An arginine on a surface helix, with a long hydrocarbon stem and a positively charged tip, marked the site addressed here. It belonged to the target, a MobA-like NTP transferase domain-containing protein from Clostridiaceae, and the binder was a nanobody of 114 residues.

Target sequence: MVSAVIMASGYSTRMRKNKLMLPFKGKPIIEHVIDAIKECNFNEIILVGKEKKVLDIARRKNILTVLNTKAYQGQSQSIKLGILNISSSKGYMFFTGDQPLLNSYTINLLLNTFTKNNDYIVIPKYKNKVGSPTIFPEKFKNELLNLQGDVGGKIVINNHINEILFVNLKNGYSLFDIDTPKDYEYILNKNLYQGCDSYDKQHI

Starting nanobody, numbered sequentially along the chain: QVQLVESGGGLVQVGGSLRLSCVVSGSVSSFDQIGWYRQAPGKRREMVADIEGSGEAYYAGSVKGRFTISRDNAKKTSYLQMNNVKPEDTGVYYCRLVYPKSYWGQGTQVTVSS

Predicted starting complex, target first:
């Protein structure tokens, strides 16, 4: 059974506020991610965070928490704390807290793919964009634990290119992350209830 | 090696009170985060209360105002005072210490009867 790790120790350096606490459809962005994860079947769900308000949301949702007092050491610290504070699992699914459009359908699609192919790293893809959440088989646990600095699971992915299974999504909604005020304004102004539109963050 | 042992569980009547204890043994340098969780039959383990090294405590909404978490660093012990218990409080109660990984106790059964 897979365990979920929500990496919520980021610094929001391109935003004037903690982006995970920004309101969207009546609740904070992080709460959308937590709620989508809780609709799915996980062995354990843990949130690794540095800010009280984010940790408090996770606590109220009855998921495990870890206070990351060393977030300045980079993303590898969040990965380590997440894995070390959950029981042994068949795989580890890493989420970021900044994808408010991620839904249980996409999460379950990735979980079902992993169940059928549990020796592969499972990565969502839309067109040429890959993203989170990513599922790592248990066999990569020690490699993930040995990461250092401001590096993440991408290092492990690059070391194991022949052990990757991409899941092609029908649209980019689930991969859309909030990184800038423009991203936030985009989702506030878009009516996403009326059907599947493709998302593609423009780069200049 | 770090070990956690819960005690104080048992049968308690609706509206009654019960105090759980969790004794931590082994080489422990800090209590940065310690908490209480519970599991009812056929349900997932859920957070009940959590206390940080700062002394700040957090409670699940279902127990807020009825349960109190505390800690005694000299005795390496955490307490969960359960007041005004309800049938939905029935379950196995576990303590958890984060250092540097999670350590769990074996659990203590709490049964609330009418």

All structures were computed, and each effect came from comparing the scores of predicted interfaces, with nothing measured.

That arginine, Arg59, initially formed salt bridges with Asp50 and Glu52 in the nanobody's CDR2. Beside it ran a target strand, Leu64 to Leu67, met by CDR1, CDR3 and framework residues. CDR3 also reached Leu84 and Asn85 on another target helix. This starting design served as the current lead until a mutation outperformed it.

Trial 1 changed Gln33 to Leu in CDR1, and the variant came out behind in the prediction. The glutamine had hydrogen-bonded to the backbone of target Thr65 and Leu67, and to the Thr65 side chain. With leucine, the complex could not be modelled reliably. A hydrocarbon side chain cannot make such bonds, which probably left the strand's polar groups without a partner.

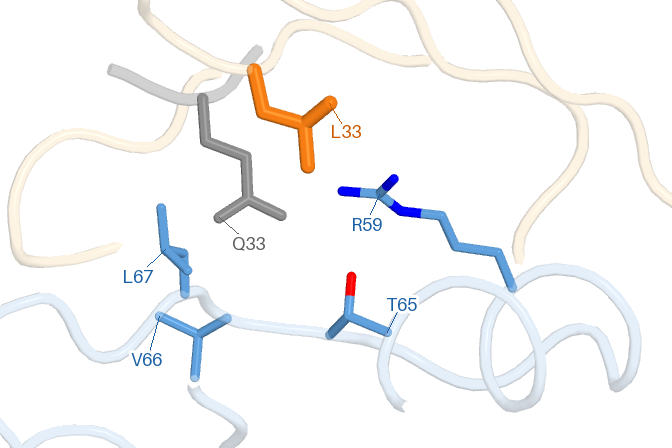
Gln33 to Leu near target Arg59, Thr65, Val66 and Leu67, with the old side chain in gray, the new one in orange and target residues in blue. Each close-up shows one of several predicted models, with close polar atoms joined by dashes; the text counts only contacts that most of the models share.

In trial 2, Lys101 to Asp in CDR3 made predicted affinity fall. The lysine had rested against target Leu84, whereas the aspartate variant had no dependable placement. Lysine can lay its long stem on a hydrophobic neighbor while keeping its charge in water. Aspartate is probably too short for that, and it also reverses the charge.

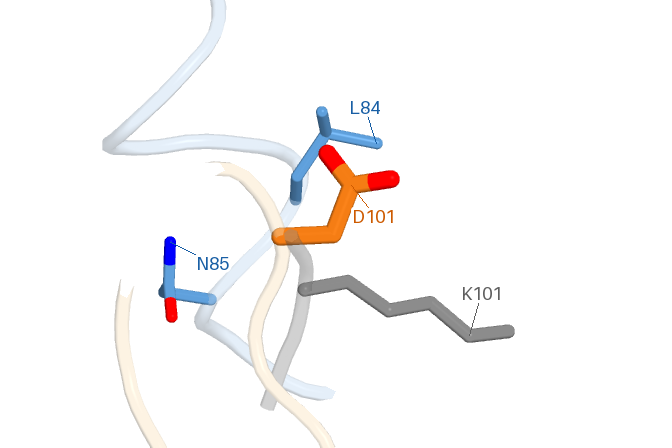
Lys101 to Asp, with target Leu84 and Asn85.

Trial 3, Ser102 to His in CDR3, was inferior by the score. Serine had sat against target Asn85, hydrogen-bonding through both its backbone and its hydroxyl. Histidine left the binding mode uncertain, perhaps because its ring was too bulky for so close an approach.

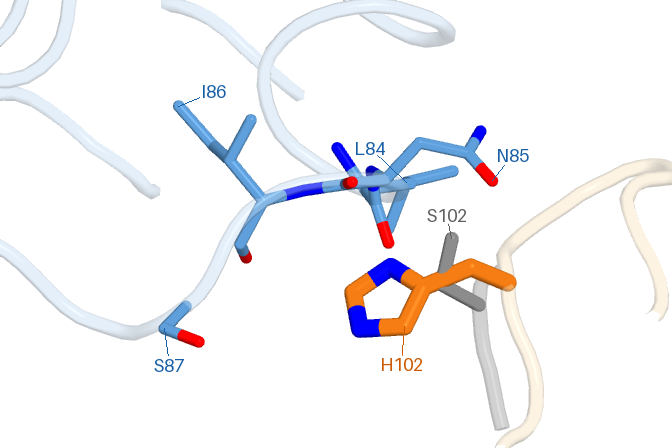
Ser102 to His, with target Leu84, Asn85, Ile86 and Ser87.

With Tyr58 to Phe in CDR2, trial 4 came out far ahead in the prediction. Tyrosine had lain against target Lys52, Asp56 and Arg59, while phenylalanine lay against Asp56, Arg59 and Arg60. Elsewhere, the binder's Asp32 met target Thr69 and its Glu52 met Leu67, although Ser102 lost its bond to the Asn85 backbone.

The tyrosine hydroxyl had shown no hydrogen bond to the target. Removing it may have let the ring settle along the arginine stems without the cost of stripping water from a polar group. The Phe58 variant became the current lead.

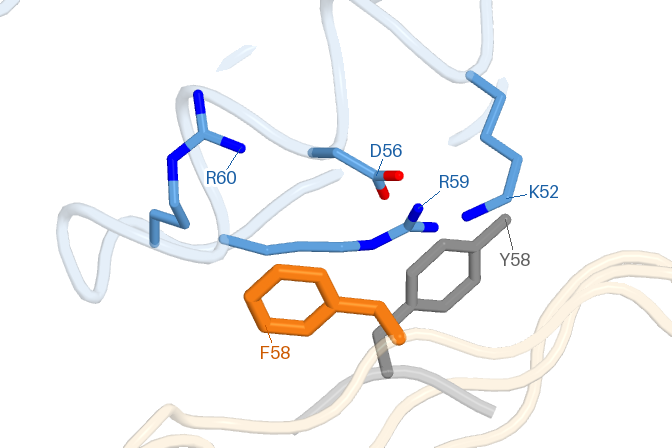
Tyr58 to Phe, with target Lys52, Asp56, Arg59 and Arg60.

Predicted affinity fell steeply in trial 5, which changed Arg96 to Ser in CDR3. The arginine had donated a hydrogen bond to the backbone of target Thr65, and without it no convincing complex emerged. Serine can also donate a bond, but presumably could not reach the strand.

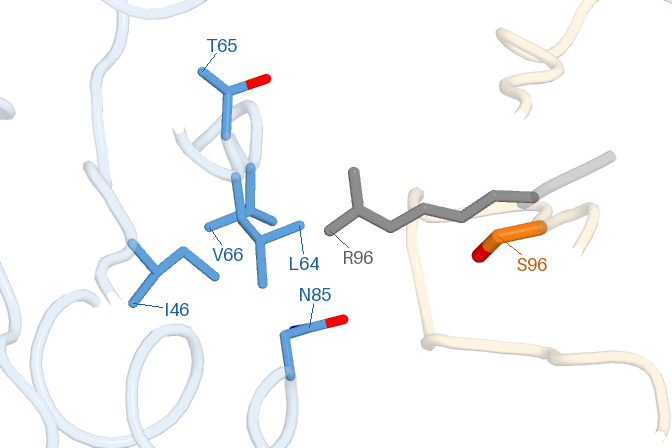
Arg96 to Ser, with target Ile46, Leu64, Thr65, Val66 and Asn85.

Trial 6 took Asp32 to Thr in CDR1 and was far inferior by the score. Aspartate had touched target Thr69, but threonine made no consistent contact. The binder's Met47 also lost a backbone hydrogen bond to target Asn62, while its Glu56 gained a salt bridge with Lys52. These distant changes suggest that the whole nanobody shifted slightly.

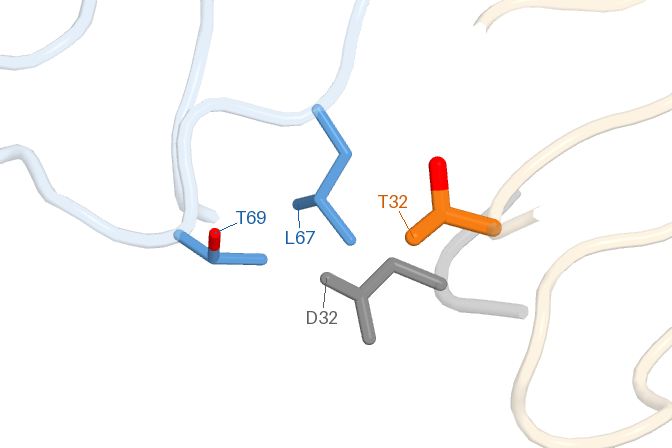
Asp32 to Thr, with target Leu67 and Thr69.

Ser102 to Asn, in trial 7, came out far behind in the prediction. Asparagine kept the backbone bond to target Asn85 and packed against that residue, but its side chain bonded to the Asn85 backbone, where serine's had bonded to the amide. Binder Glu56 paired with target Lys52, and Asp32 left Thr69. The longer side chain may have displaced the loop, though the contacts hardly account for so large a loss.

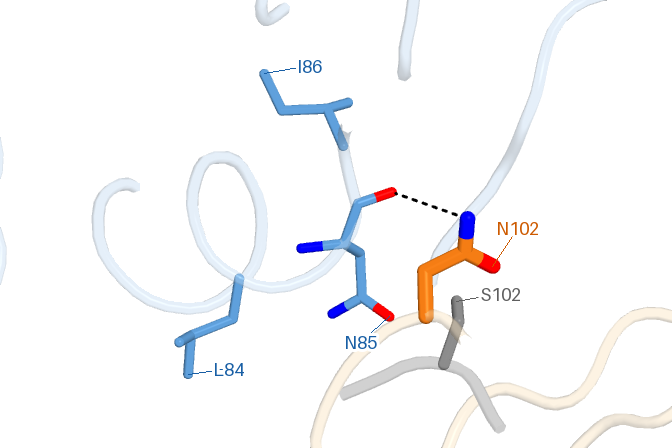
Ser102 to Asn, with target Leu84, Asn85 and Ile86.

Trial 8 changed Asp50 to Val in CDR2, and predicted affinity fell sharply. Valine still touched target Arg59 but could not form the salt bridge. The binder also lost the contacts of Asp32 with Thr69 and Glu52 with Leu67, along with Gln33's bond to the Thr65 side chain. The penalty could therefore have reflected a loosened hold on the strand as well as the missing charge.

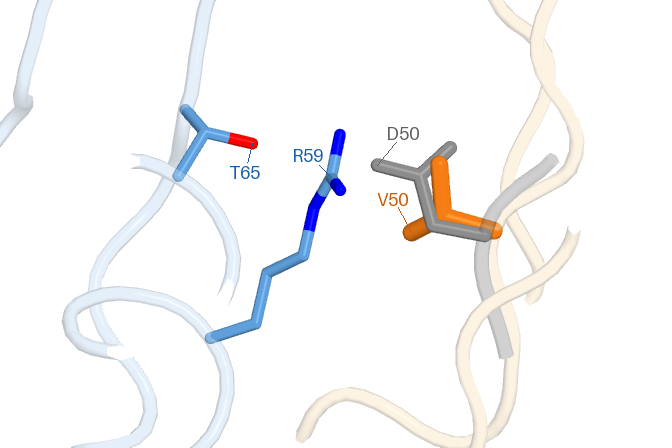
Asp50 to Val, with target Arg59 and Thr65.

Trial 9 repeated Ser102 to His, now alongside Phe58, and the variant was far inferior by the score. Serine's hydrogen bonds to target Asn85 again gave way to an unreliable model. The improvement in CDR2 had apparently done nothing to accommodate a ring in this part of CDR3.

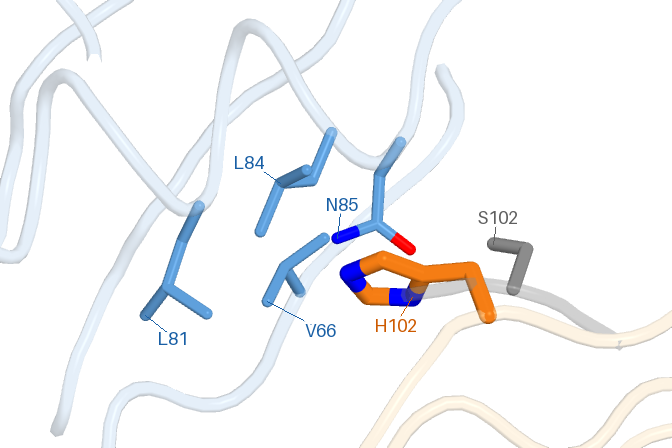
Ser102 to His, laid onto the current lead's pose, with target Val66, Leu81, Leu84 and Asn85.

In trial 10, Asp50 to Pro left predicted affinity about level, and the current lead was retained. Like valine, proline touched target Arg59 without a salt bridge. Gln33 lost its bonds to Thr65 and Asp32 left Thr69, but the binder's Met47 now packed against Asn62, Ile63 and Leu64. That packing may have repaid the losses. The salt bridge was thus dispensable in the model, which shows why the valine result cannot be blamed on charge alone.

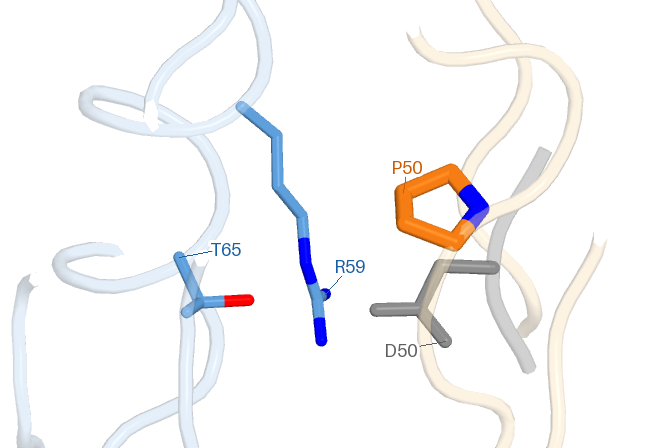
Asp50 to Pro, with target Arg59 and Thr65.

Trial 11 changed Phe58 to Glu and came out far behind in the prediction. The ring had covered target Asp56, Arg59 and Arg60, and the glutamate variant found no trustworthy arrangement. An acid might seem a natural partner for arginines, but it gave up the flat aromatic surface and may also have been repelled by Asp56.

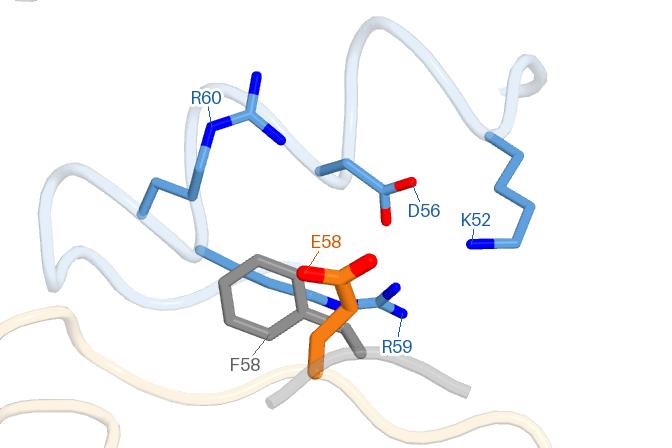
Phe58 to Glu, with target Lys52, Asp56, Arg59 and Arg60.

Lys101 to Arg, in trial 12, was roughly equal by the score and was not carried forward. Arginine rested on target Leu84 just as lysine had. Both offer a long, flexible stem ending in a positive charge, which probably made them interchangeable here.

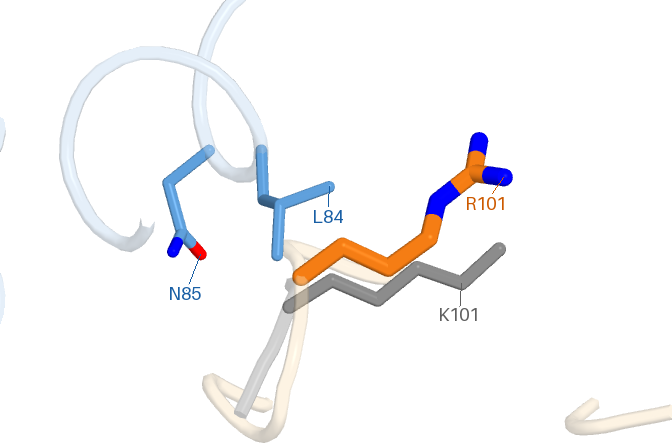
Lys101 to Arg, with target Leu84 and Asn85.

With Gln33 to His in trial 13, predicted affinity fell a long way. In the current lead, glutamine both hydrogen-bonded to target Thr65 and Leu67 and packed against Val66 and Leu67. Histidine, like leucine earlier, yielded no credible complex. Polarity alone was evidently insufficient, and the strand seemed to need the reach and paired donor and acceptor of the glutamine amide.

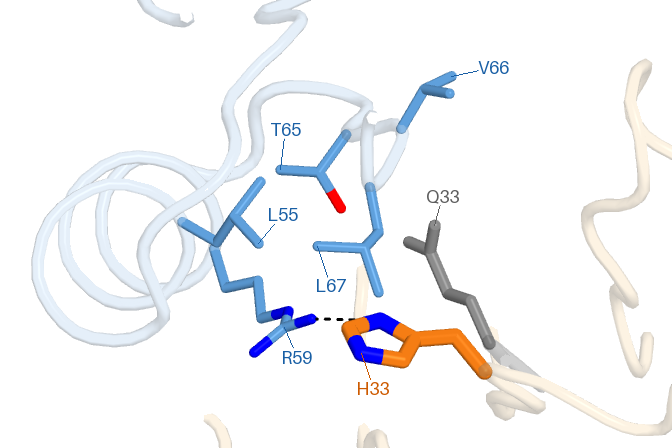
Gln33 to His, with target Leu55, Arg59, Thr65, Val66 and Leu67.

Trial 14 changed Ser102 to Thr, which proved superior by the score. Threonine kept the same backbone and side-chain hydrogen bonds to target Asn85, so the contacts did not explain the gain. One possibility is that its extra methyl group steadied the hydroxyl in a useful orientation without lengthening the side chain. The design with Phe58 and Thr102 became the current lead.

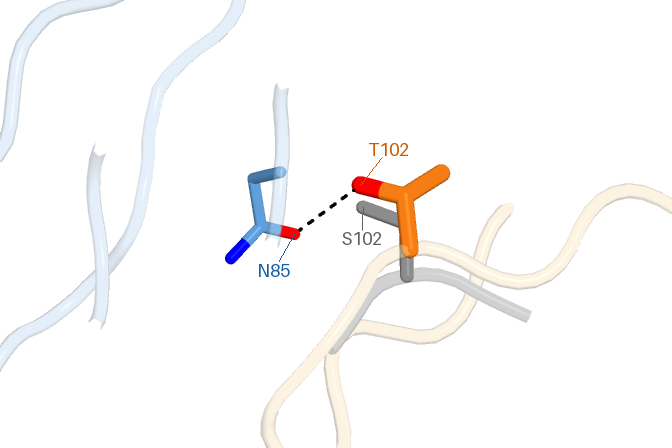
Ser102 to Thr, with target Asn85.

In trial 15, Val98 to Trp in CDR3 came out far behind in the prediction. Both residues touched target Val66, but with tryptophan the binder's Gln33 lost its bonds to Thr65 and Asp32 left Thr69. A salt bridge from binder Glu56 to Lys52 and added packing of Thr102 on Asn85 did not compensate. The large ring probably pushed CDR1 away from the strand.

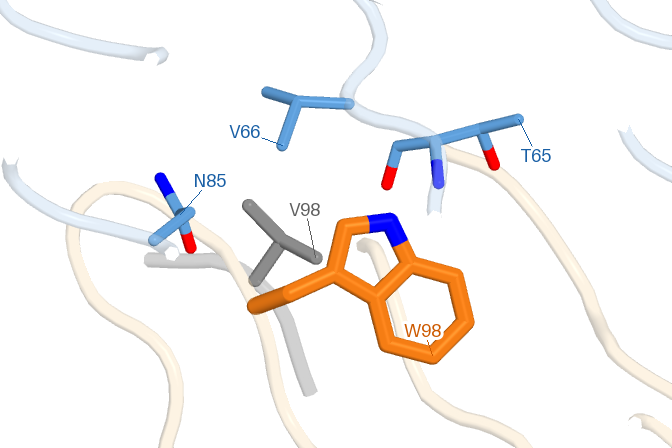
Val98 to Trp, with target Thr65, Val66 and Asn85.

Predicted affinity fell markedly in trial 16, Lys101 to Tyr. Tyrosine still lay against target Leu84. Binder Thr102 gained packing on Asn85 and Glu52 escaped the like charge of target Asp56, while Gln33 stopped packing on Leu67. These modest changes leave the size of the loss unexplained. Taken with the aspartate and arginine results, it suggested a preference for a flexible, positive side chain.

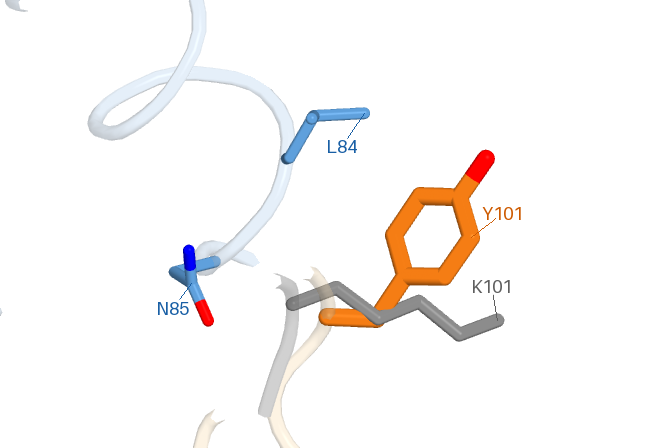
Lys101 to Tyr, with target Leu84 and Asn85.

Trial 17, Thr102 to Arg, was far inferior by the score. Arginine formed a salt bridge with target Glu44, added a backbone bond to Leu84 and spread over Asn85, Ile86 and Ser87. Binder Glu52 also moved clear of Asp56. However, the side-chain bond to Asn85 was gone, as it had been with asparagine. A wider set of contacts apparently could not replace a small, well-placed hydroxyl.

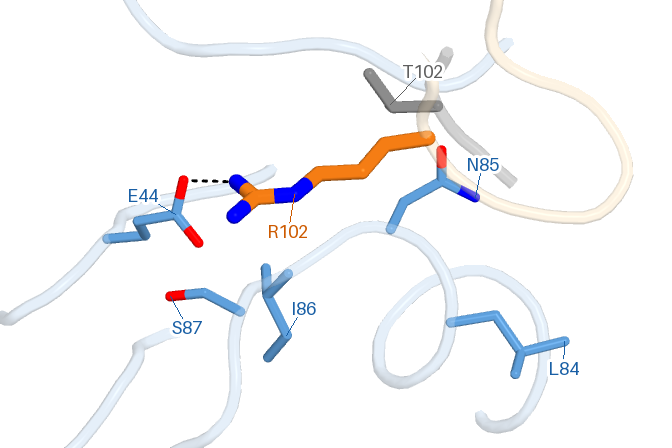
Thr102 to Arg, with target Glu44, Leu84, Asn85, Ile86 and Ser87.

The best design overall carried Tyr58 to Phe and Ser102 to Thr. It came out far ahead of the starting nanobody in the prediction, and its interface was modelled with confidence.

Final sequence: QVQLVESGGGLVQVGGSLRLSCVVSGSVSSFDQIGWYRQAPGKRREMVADIEGSGEAFYAGSVKGRFTISRDNAKKTSYLQMNNVKPEDTGVYYCRLVYPKTYWGQGTQVTVSS

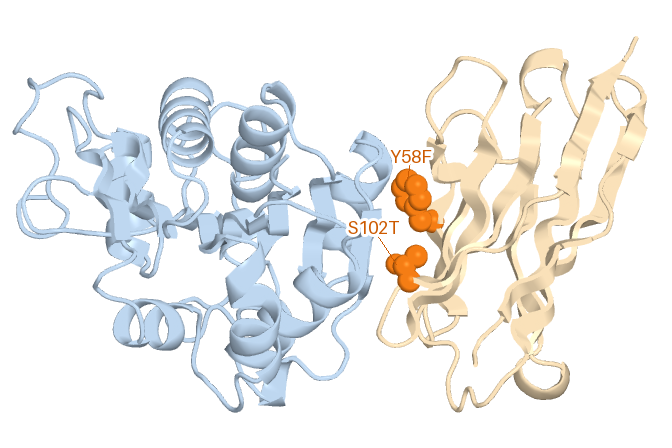
The whole final complex, with the target in pale blue, the binder in pale orange and the side chains that differ from the start as orange spheres.

Against the target helix bearing Asp56, Arg59 and Arg60, the predictions favor a plain aromatic ring at binder position 58, with phenylalanine preferred to tyrosine or glutamate. Asp50 and Glu52 supply salt bridges to Arg59, although proline, unlike valine, is tolerated at position 50.

Along the target strand, they favor side chains that can reach and hydrogen-bond to its backbone, namely Gln33 and Arg96. Around these, Asp32 meets Thr69, a compact Val98 meets Val66, and framework Tyr37 and Trp104, which were never varied, cover Leu64. At target Leu84 and Asn85, they favor lysine or arginine at binder position 101 and a small hydroxyl residue, preferably threonine, at 102.

The changes to avoid are replacing Gln33, shortening Arg96, exchanging Asp32 for threonine, putting an acid or a ring at 101, and adding bulk at 98 or going beyond threonine's size at 102. New salt bridges at the edge of the site did not rescue any such variant, so the predictions favor preserving the fit at the strand and at Asn85 over collecting extra contacts.